Engineer: The target is a stress-induced DNA-binding protein from Lacticaseibacillus: MATAEELFTAEQAQSDHDHHVPTAGAMINHVLSNHVVLTNKLRQAAWFVRGATAGQLTTTFVAINGENNDWIERIASALLDEGEIPATLMSEYSEWTMLEEDGAQKYRDADEMVNGLVNDFETDNLFVTRAIALANKEGRPALAATMTTMFGWNRHQVRVLQSLLGHSARFGLDDEDDDDDEF

The starting nanobody is: EVQLVESGGGLVQPGGSLRLSCAASGFTDKKAAIGWFRQAPGQEREFVALILIGPPFIDYSDSARGRFTISRDNAKNTVYLQMNSLKPEDTGVYFCAASANLLRFLRGEPDYWGQGTQVTVSS

Predicted starting complex, target first:
């Protein structure tokens, strides 16, 4: 009977292999890590947002984070149902997330906090799209369906956050020319 | 200063193999990306493959997946692209590219480019 330490060592070797393929399971672990880190980014925004609309923004960030926590559980469950192993260490989440954490963000204005979260959801969807493609190639329709629903949830948050900025859903996101330097 | 030097291009028959090398230096960001784009005559550069310097992340274009393998030798600061089962449509100039920011790489806007190496697959 293998020890717990031996099982974790084998998991680490398999994970290293799967991330280099990459497999759908490995790609979804990047998505999971993005969403775990996102819980803390949403807390930072909710704790520090200032200005005339701070009360509304705080309520919005807290509500999004509640749904995000539900998604973390759904992602982990979907992986486990397929015999995959979700990441479980903060060090793994920190290593595998593609979202940027920034201690200075808490001092920026409300519009910058909202726009940072828009970009976070958009970044996540780059990996969600790849996970869908990999799951389909591997013949894993349940993983593909879960990631497809998550893609839609991320896009919905983008629309909600963009409307708080006075923007259409895709403002500045699909164009070759980016007008961000207007201000 | 970041420097990227490609080698390994050449002429090969369909079904053949080539191994491209990119000697790369100057990266310190753990999320820095290095990889390959290619450009056929009269076409835009297109993404082929990438690997992160630090964490275990690799990605391939649909045309590369299953035929090409990207790898890294940290001791030599070199990234390789092993290209197998080559087809005439793989013909083009292959550029090593790098970015301190993975997102810029994924958007097709890496910060640094090599000189390019010609790959010709003639039938």
């Amino acid at each position: 009977m293998a020890t717990a330490e031996e099982l974790f060592t084998a998991e680490q070797a398999q994970s290293d292999h799967d991330h280099h393929v990459p497999t759908a399971g490995a790609m979804i672990n990047h998505v999971l890590s993005n969403h775990v880190v996102l819980t803390n980014k949403l807390r930072q925004a909710a704790w520090f947002v200032r200005g005339a609309t701070a009360g509304q923004l705080t309520t919005t960030f807290v509500a999004i984070n509640g749904e995000n926590n539900d998604w973390i559980e759904r992602i982990a469950s979907a992986l486990l149902d397929e015999g995959e192993i979700p990441a479980t260490l903060m060090s793994e989440y920190s290593e595998w997330t593609m979202l940027e954490e920034d201690g200075a963000q808490k001092y920026r204005d409300a519009d910058e906090m909202v726009n940072g979260l828009v970009n976070d959801f958009e970044t996540d969807n780059l990996f969600v799209t790849r996970a869908i493609a990999l799951a389909n190639k591997e013949g894993r329709p349940a993983l593909a369906a879960t990631m497809t629903t998550m893609f839609g949830w991320n896009r919905h948050q983008v629309r909600v956050l963009q409307s708080l900025l006075g923007h259409s859903a895709r403002f500045g996101l699909d164009d070759e020319d980016d007008d961000d330097d207007e201000f | 200063e970041v420097q990227l030097v490609e080698s390994g291009g050449g002429l090969v028959q369909p079904g053949g193999s080539l191994r491209l090398s990119c000697a790369a230096s100057g990266f310190t960001d753990k999320k820095a990306a290095i990889g390959w784009f290619r450009q056929a005559p009269g076409q835009e550069r297109e993404f082929v493959a990438l690997i992160l310097i630090g964490p275990p992340f690799i990605d391939y274009s649909d045309s590369a997946r299953g035929r090409f393998t990207i790898s890294r030798d940290n001791a030599k600061n070199t990234v390789y692209l092993q290209m197998n089962s080559l087809k005439p449509e793989d013909t083009g100039v292959y550029f090593c590219a790098a970015s301190a920011n993975l997102l810029r790489f994924l958007r097709g806007e890496p910060d640094y480019w090599g000189q390019g190496t010609q790959v010709t697959v003639s039938s």

What is the site like?

Analyst: It is mostly helical. The target offers nonpolar Met27, Leu126 and Phe127, plus Met98 on a loop, along with histidines and the charged Glu95, Arg130 and Lys137. All structures and outcomes here are computed predictions, with no binding measurements behind them. Numbering runs sequentially along each chain, without an antibody scheme.

Engineer: The first round is p.Leu102Met in CDR3, where leucine rests against target Met98 and Phe127. What happens?

Analyst: Predicted binding is about the same, so the parent sequence, meaning the best design so far, stays. The binder shifts, and methionine meets target Leu126 and Phe127. Either nonpolar side chain seems to suit this patch.

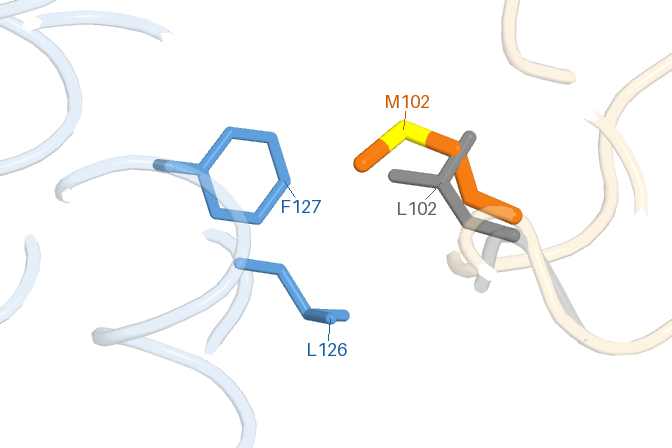
The p.Leu102Met site with the old binder laid onto the new pose, showing the old side chain in gray, the new in orange, and target Leu126 and Phe127 in blue. The close-ups each come from a single predicted structure, whose polar contacts are dashed; the text counts only contacts that most of the models share.

Engineer: In CDR2, Asp59 lies against target Arg130 and forms a salt bridge with it. What about p.Asp59Asn?

Analyst: That variant is expected to be a weaker binder and is dropped. It cannot be placed reliably on the target. Asparagine is similar in size but neutral, which suggests that the charge matters.

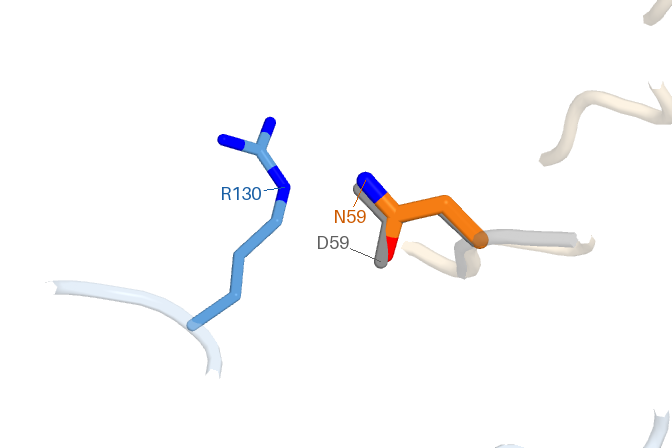
The p.Asp59Asn variant laid onto the earlier pose, with target Arg130.

Engineer: In CDR1, p.Lys31Tyr replaces a lysine that hydrogen-bonds to the backbone of target Thr97 and Leu99.

Analyst: Expected binding is essentially unchanged, and lysine stays. Tyrosine keeps the bond to target Leu99 and leans on Met98 and Glu100, while binder Pro56 loses target His19. The gains and losses may cancel.

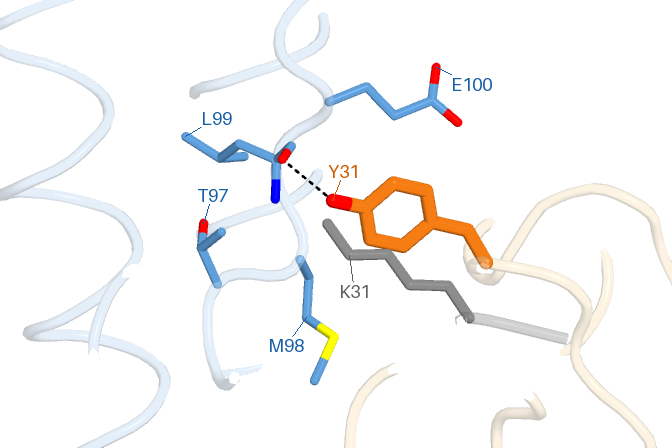
The p.Lys31Tyr site with target Thr97, Met98, Leu99 and Glu100.

Engineer: What does p.Asp59Phe do, replacing the aspartate paired with target Arg130?

Analyst: A weaker binder is expected, so aspartate remains. The pose moves and the ring only grazes target Leu126, probably a poor return for giving up a salt bridge.

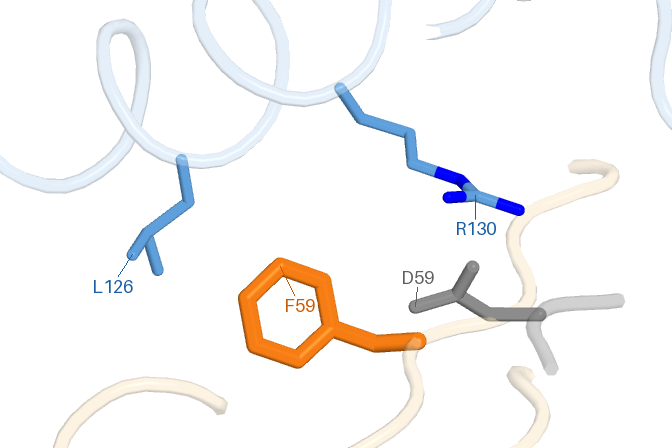
The p.Asp59Phe site with target Leu126 and Arg130.

Engineer: Leu52 in CDR2 touches target Met98. How does p.Leu52Trp fare?

Analyst: It is expected to bind more weakly and is set aside. Tryptophan still touches target Met98, but binder Pro56 trades target Glu95 and Trp96 for His20. The larger side chain may push its own loop out of position.

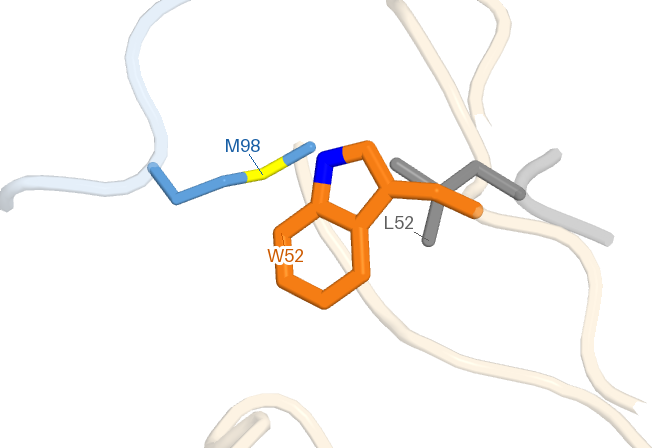
The p.Leu52Trp site with target Met98.

Engineer: Next is p.Pro56His. This CDR2 proline sits against target His19, Glu95 and Trp96, and its backbone hydrogen-bonds to that histidine.

Analyst: The prediction is a comparable binder, so the parent sequence stands. The nanobody repositions, with the new histidine against target His20. The contacts do not explain why losing the proline's partners costs so little.

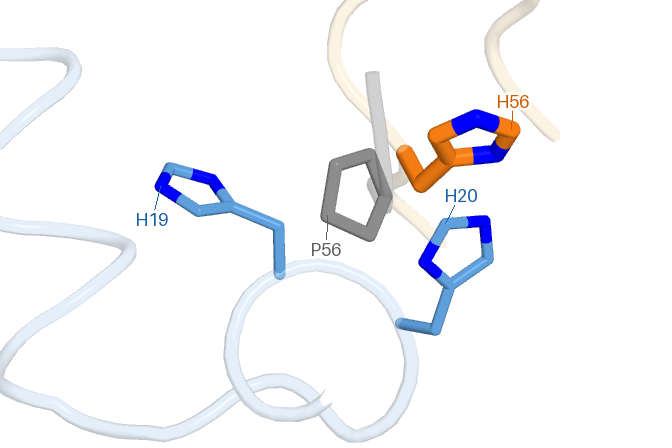
The p.Pro56His site with target His19 and His20, the old binder laid onto the new pose.

Engineer: Ala33 in CDR1 has no consistent contact with the target. What comes of p.Ala33Leu?

Analyst: This is expected to be a weaker binder, and alanine is retained. Leucine reaches target Met98, but binder Lys31 and Pro56 lose their hydrogen bonds to target Leu99 and His19, respectively. Binder Arg65 also comes near the like-charged target Arg130. Those disturbances may outweigh the added packing.

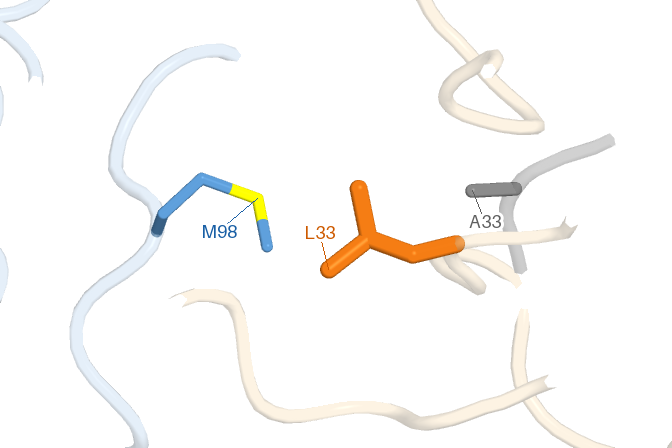
The p.Ala33Leu site with target Met98.

Engineer: And p.Leu106Gln, where the CDR3 leucine lies against target Leu126 and Arg130?

Analyst: It is expected to bind about equally well and is not carried forward. Glutamine still touches target Leu126, and binder Leu103 picks up target Glu122. Glutamine's methylene groups may supply enough packing despite its polar tip.

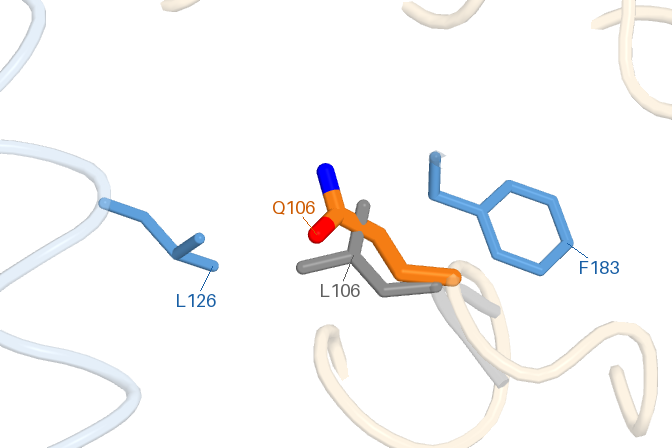
The p.Leu106Gln site with target Leu126 and Phe183, the old binder laid onto the new pose.

Engineer: Phe57 in CDR2 sits among target Met27, His30 and Phe127. What follows from p.Phe57Asn?

Analyst: Weaker binding is expected, so phenylalanine stays. No dependable pose emerges. A small polar amide probably cannot replace a ring among these largely nonpolar and aromatic neighbors.

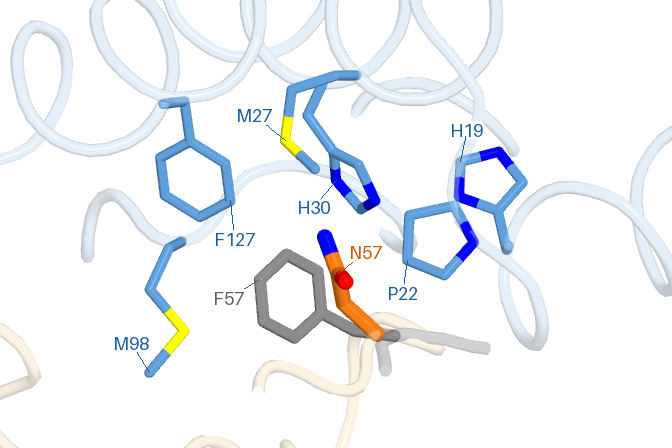
The p.Phe57Asn site with target residues including Met27, His30, Met98 and Phe127.

Engineer: Its neighbor Ile58 contacts target His20. What about p.Ile58Trp?

Analyst: The variant is expected to be a weaker binder and is discarded. Tryptophan touches both His19 and His20 on the target, so the contacts offer no clear explanation. Touching more of the target need not mean fitting it better.

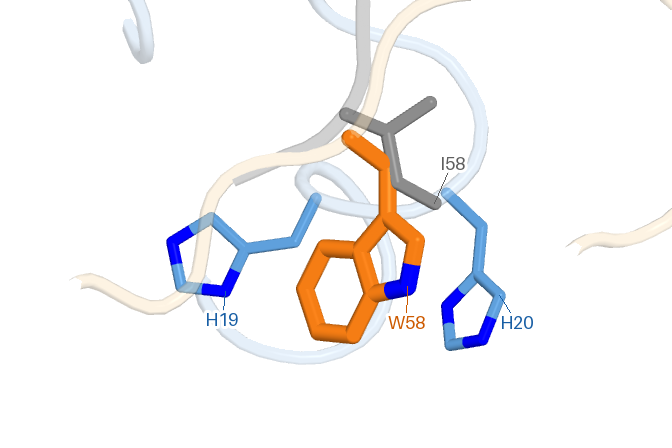
The p.Ile58Trp site with target His19 and His20.

Engineer: Also in CDR2, p.Gly54Asn changes a glycine that makes no lasting target contact.

Analyst: This one is expected to be a stronger binder and becomes the parent sequence. Asparagine makes no lasting contact either, but the pose shifts. Framework Tyr60 gains target Val21, framework Arg65 gains target Leu134, and binder Leu106 reaches target Phe127. Meanwhile, binder Lys31 loses its bonds to the target backbone, and binder Leu52 leaves target Met98. Replacing a flexible glycine may change the loop's preferred shape and so reseat the nanobody.

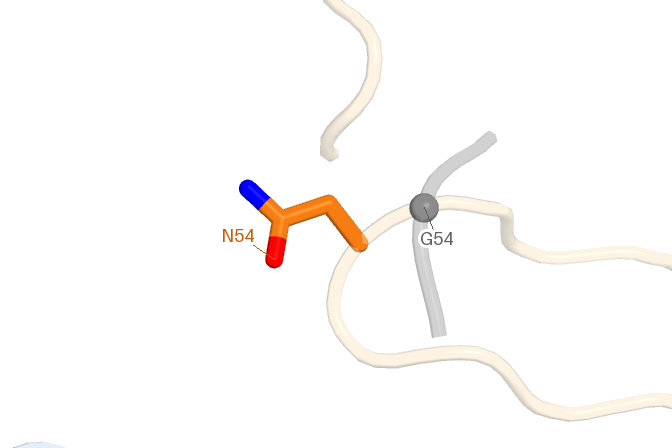
The p.Gly54Asn site, with no target residue close enough to draw.

Engineer: In that new parent sequence, Leu52 no longer has a steady partner on the target. What does p.Leu52Ser do?

Analyst: A stronger binder is expected, and Ser52 joins Asn54 in the parent sequence. Serine has no steady partner either, but CDR3 adjusts: its Leu103 moves from target Leu126 to Phe127, and its Arg107 gains a hydrogen bond to target Thr123. A smaller residue may give the loops room to settle. That would fit the setback with bulky tryptophan, although that round had a different parent sequence.

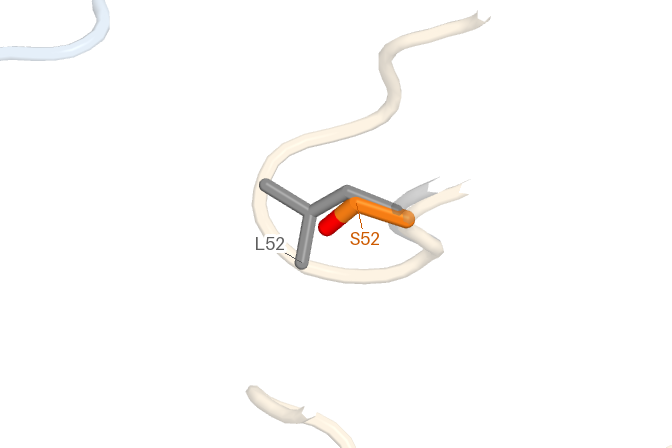
The p.Leu52Ser site, with no target residue near enough to show.

Engineer: With both mutations in place, Asp59 still forms its salt bridge to target Arg130. How does p.Asp59Asn fare here?

Analyst: It is expected to be a far weaker binder and is rejected. Once again there is no reliable placement, suggesting that the reseated nanobody still depends on the charge pair.

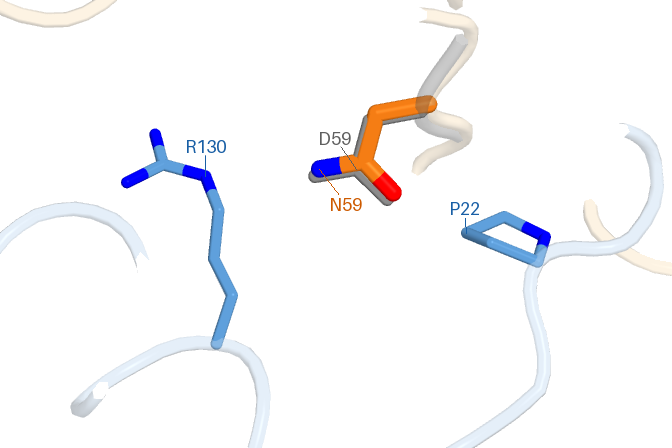
The p.Asp59Asn variant laid onto the earlier pose, with target Pro22 and Arg130.

Engineer: Pro55 in CDR2 now rests on target Met98. What is the effect of p.Pro55Glu?

Analyst: Much weaker binding is expected, so proline stays. Glutamate finds no consistent partner, and binder Arg107 loses its bond to target Thr123, although binder Pro56 gains a backbone bond to target His30. Proline probably supplies both loop rigidity and a nonpolar face for the methionine, which a flexible, charged residue would not.

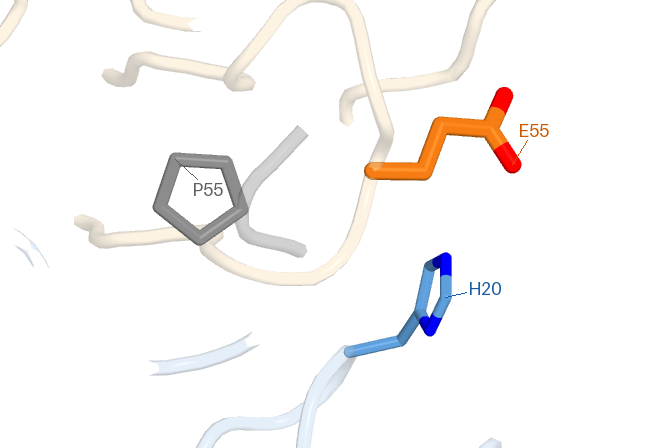
The p.Pro55Glu site with target His20, the old binder laid onto the new pose.

Engineer: Binder Phe57 now touches target Met98 as well as Met27, His30 and Phe127. What about p.Phe57Val?

Analyst: The expectation is a far weaker binder, and the parent sequence holds. In a shifted pose, valine reaches only target Phe127, and binder Arg107 loses its bond to target Thr123. Taken with the asparagine result, this suggests that the position needs the ring's reach as well as its nonpolar character.

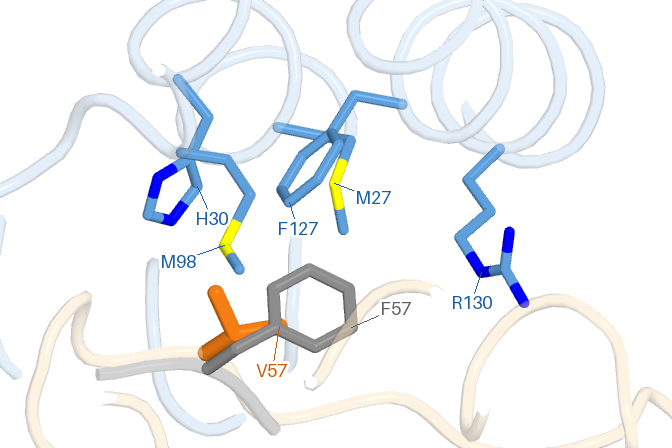
The p.Phe57Val site with target Met27, His30, Met98, Phe127 and Arg130.

Engineer: And p.Asp59Tyr, which puts a phenol in place of the carboxylate facing target Arg130?

Analyst: That is expected to be a much weaker binder and is not kept. The nanobody adopts a different pose, in which tyrosine has no stable contact. Like asparagine and phenylalanine, it lacks the negative charge that appears to anchor this position.

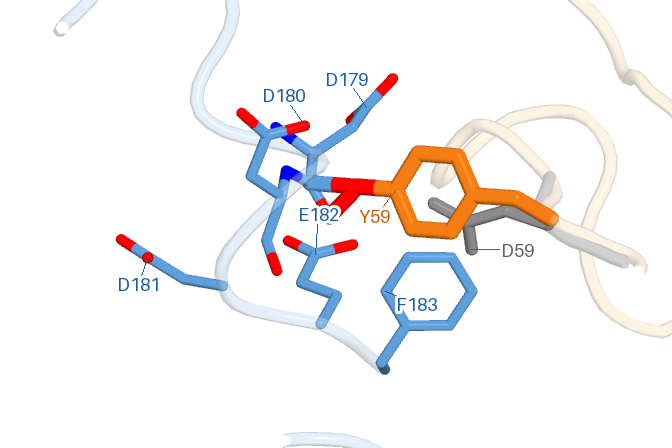
The p.Asp59Tyr site with target Asp179 through Phe183, the old binder laid onto the new pose.

Engineer: Which design comes out best overall?

Analyst: The one carrying p.Leu52Ser + p.Gly54Asn. It is expected to be a far stronger binder than the starting nanobody, and its interface is predicted with confidence. Its sequence is: EVQLVESGGGLVQPGGSLRLSCAASGFTDKKAAIGWFRQAPGQEREFVALISINPPFIDYSDSARGRFTISRDNAKNTVYLQMNSLKPEDTGVYFCAASANLLRFLRGEPDYWGQGTQVTVSS

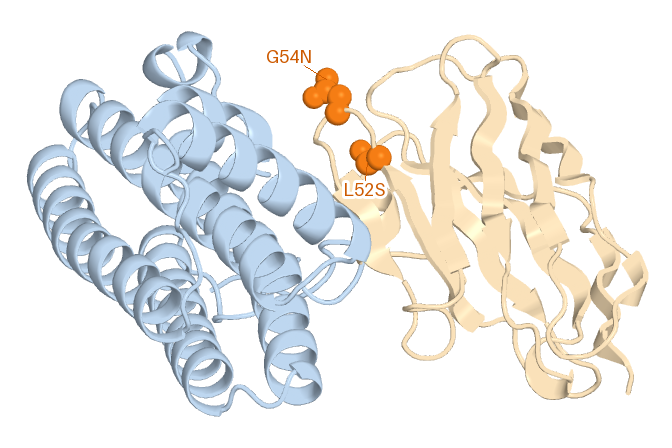
The whole final complex, with the target pale blue, the binder pale orange and the side chains of p.Leu52Ser + p.Gly54Asn as orange spheres.

Engineer: What does this target want from a binder?

Analyst: The predictions most clearly favor a negative charge at binder position 59, facing target Arg130, and an aromatic ring at 57, spanning target Met27, His30, Met98 and Phe127. They also prefer proline to glutamate at 55, against target Met98, and isoleucine to tryptophan at 58, against target His20. Binder Ser52 and Asn54 appear to help indirectly, perhaps through loop shape.

In CDR3, Leu102, Leu103 and Leu106 gather around target Phe127, while Arg107 bonds to target Thr123. Methionine at 102 and glutamine at 106 are each tolerated in the starting design. Framework Tyr60 and Arg65 add packing, and framework Asp62 pairs with target Lys137, though no mutation tests these three.

The predictions disfavor neutralizing binder position 59, shrinking 57, putting glutamate at 55, and adding bulk at 33, 52 or 58, even where the larger residue reaches more of the target.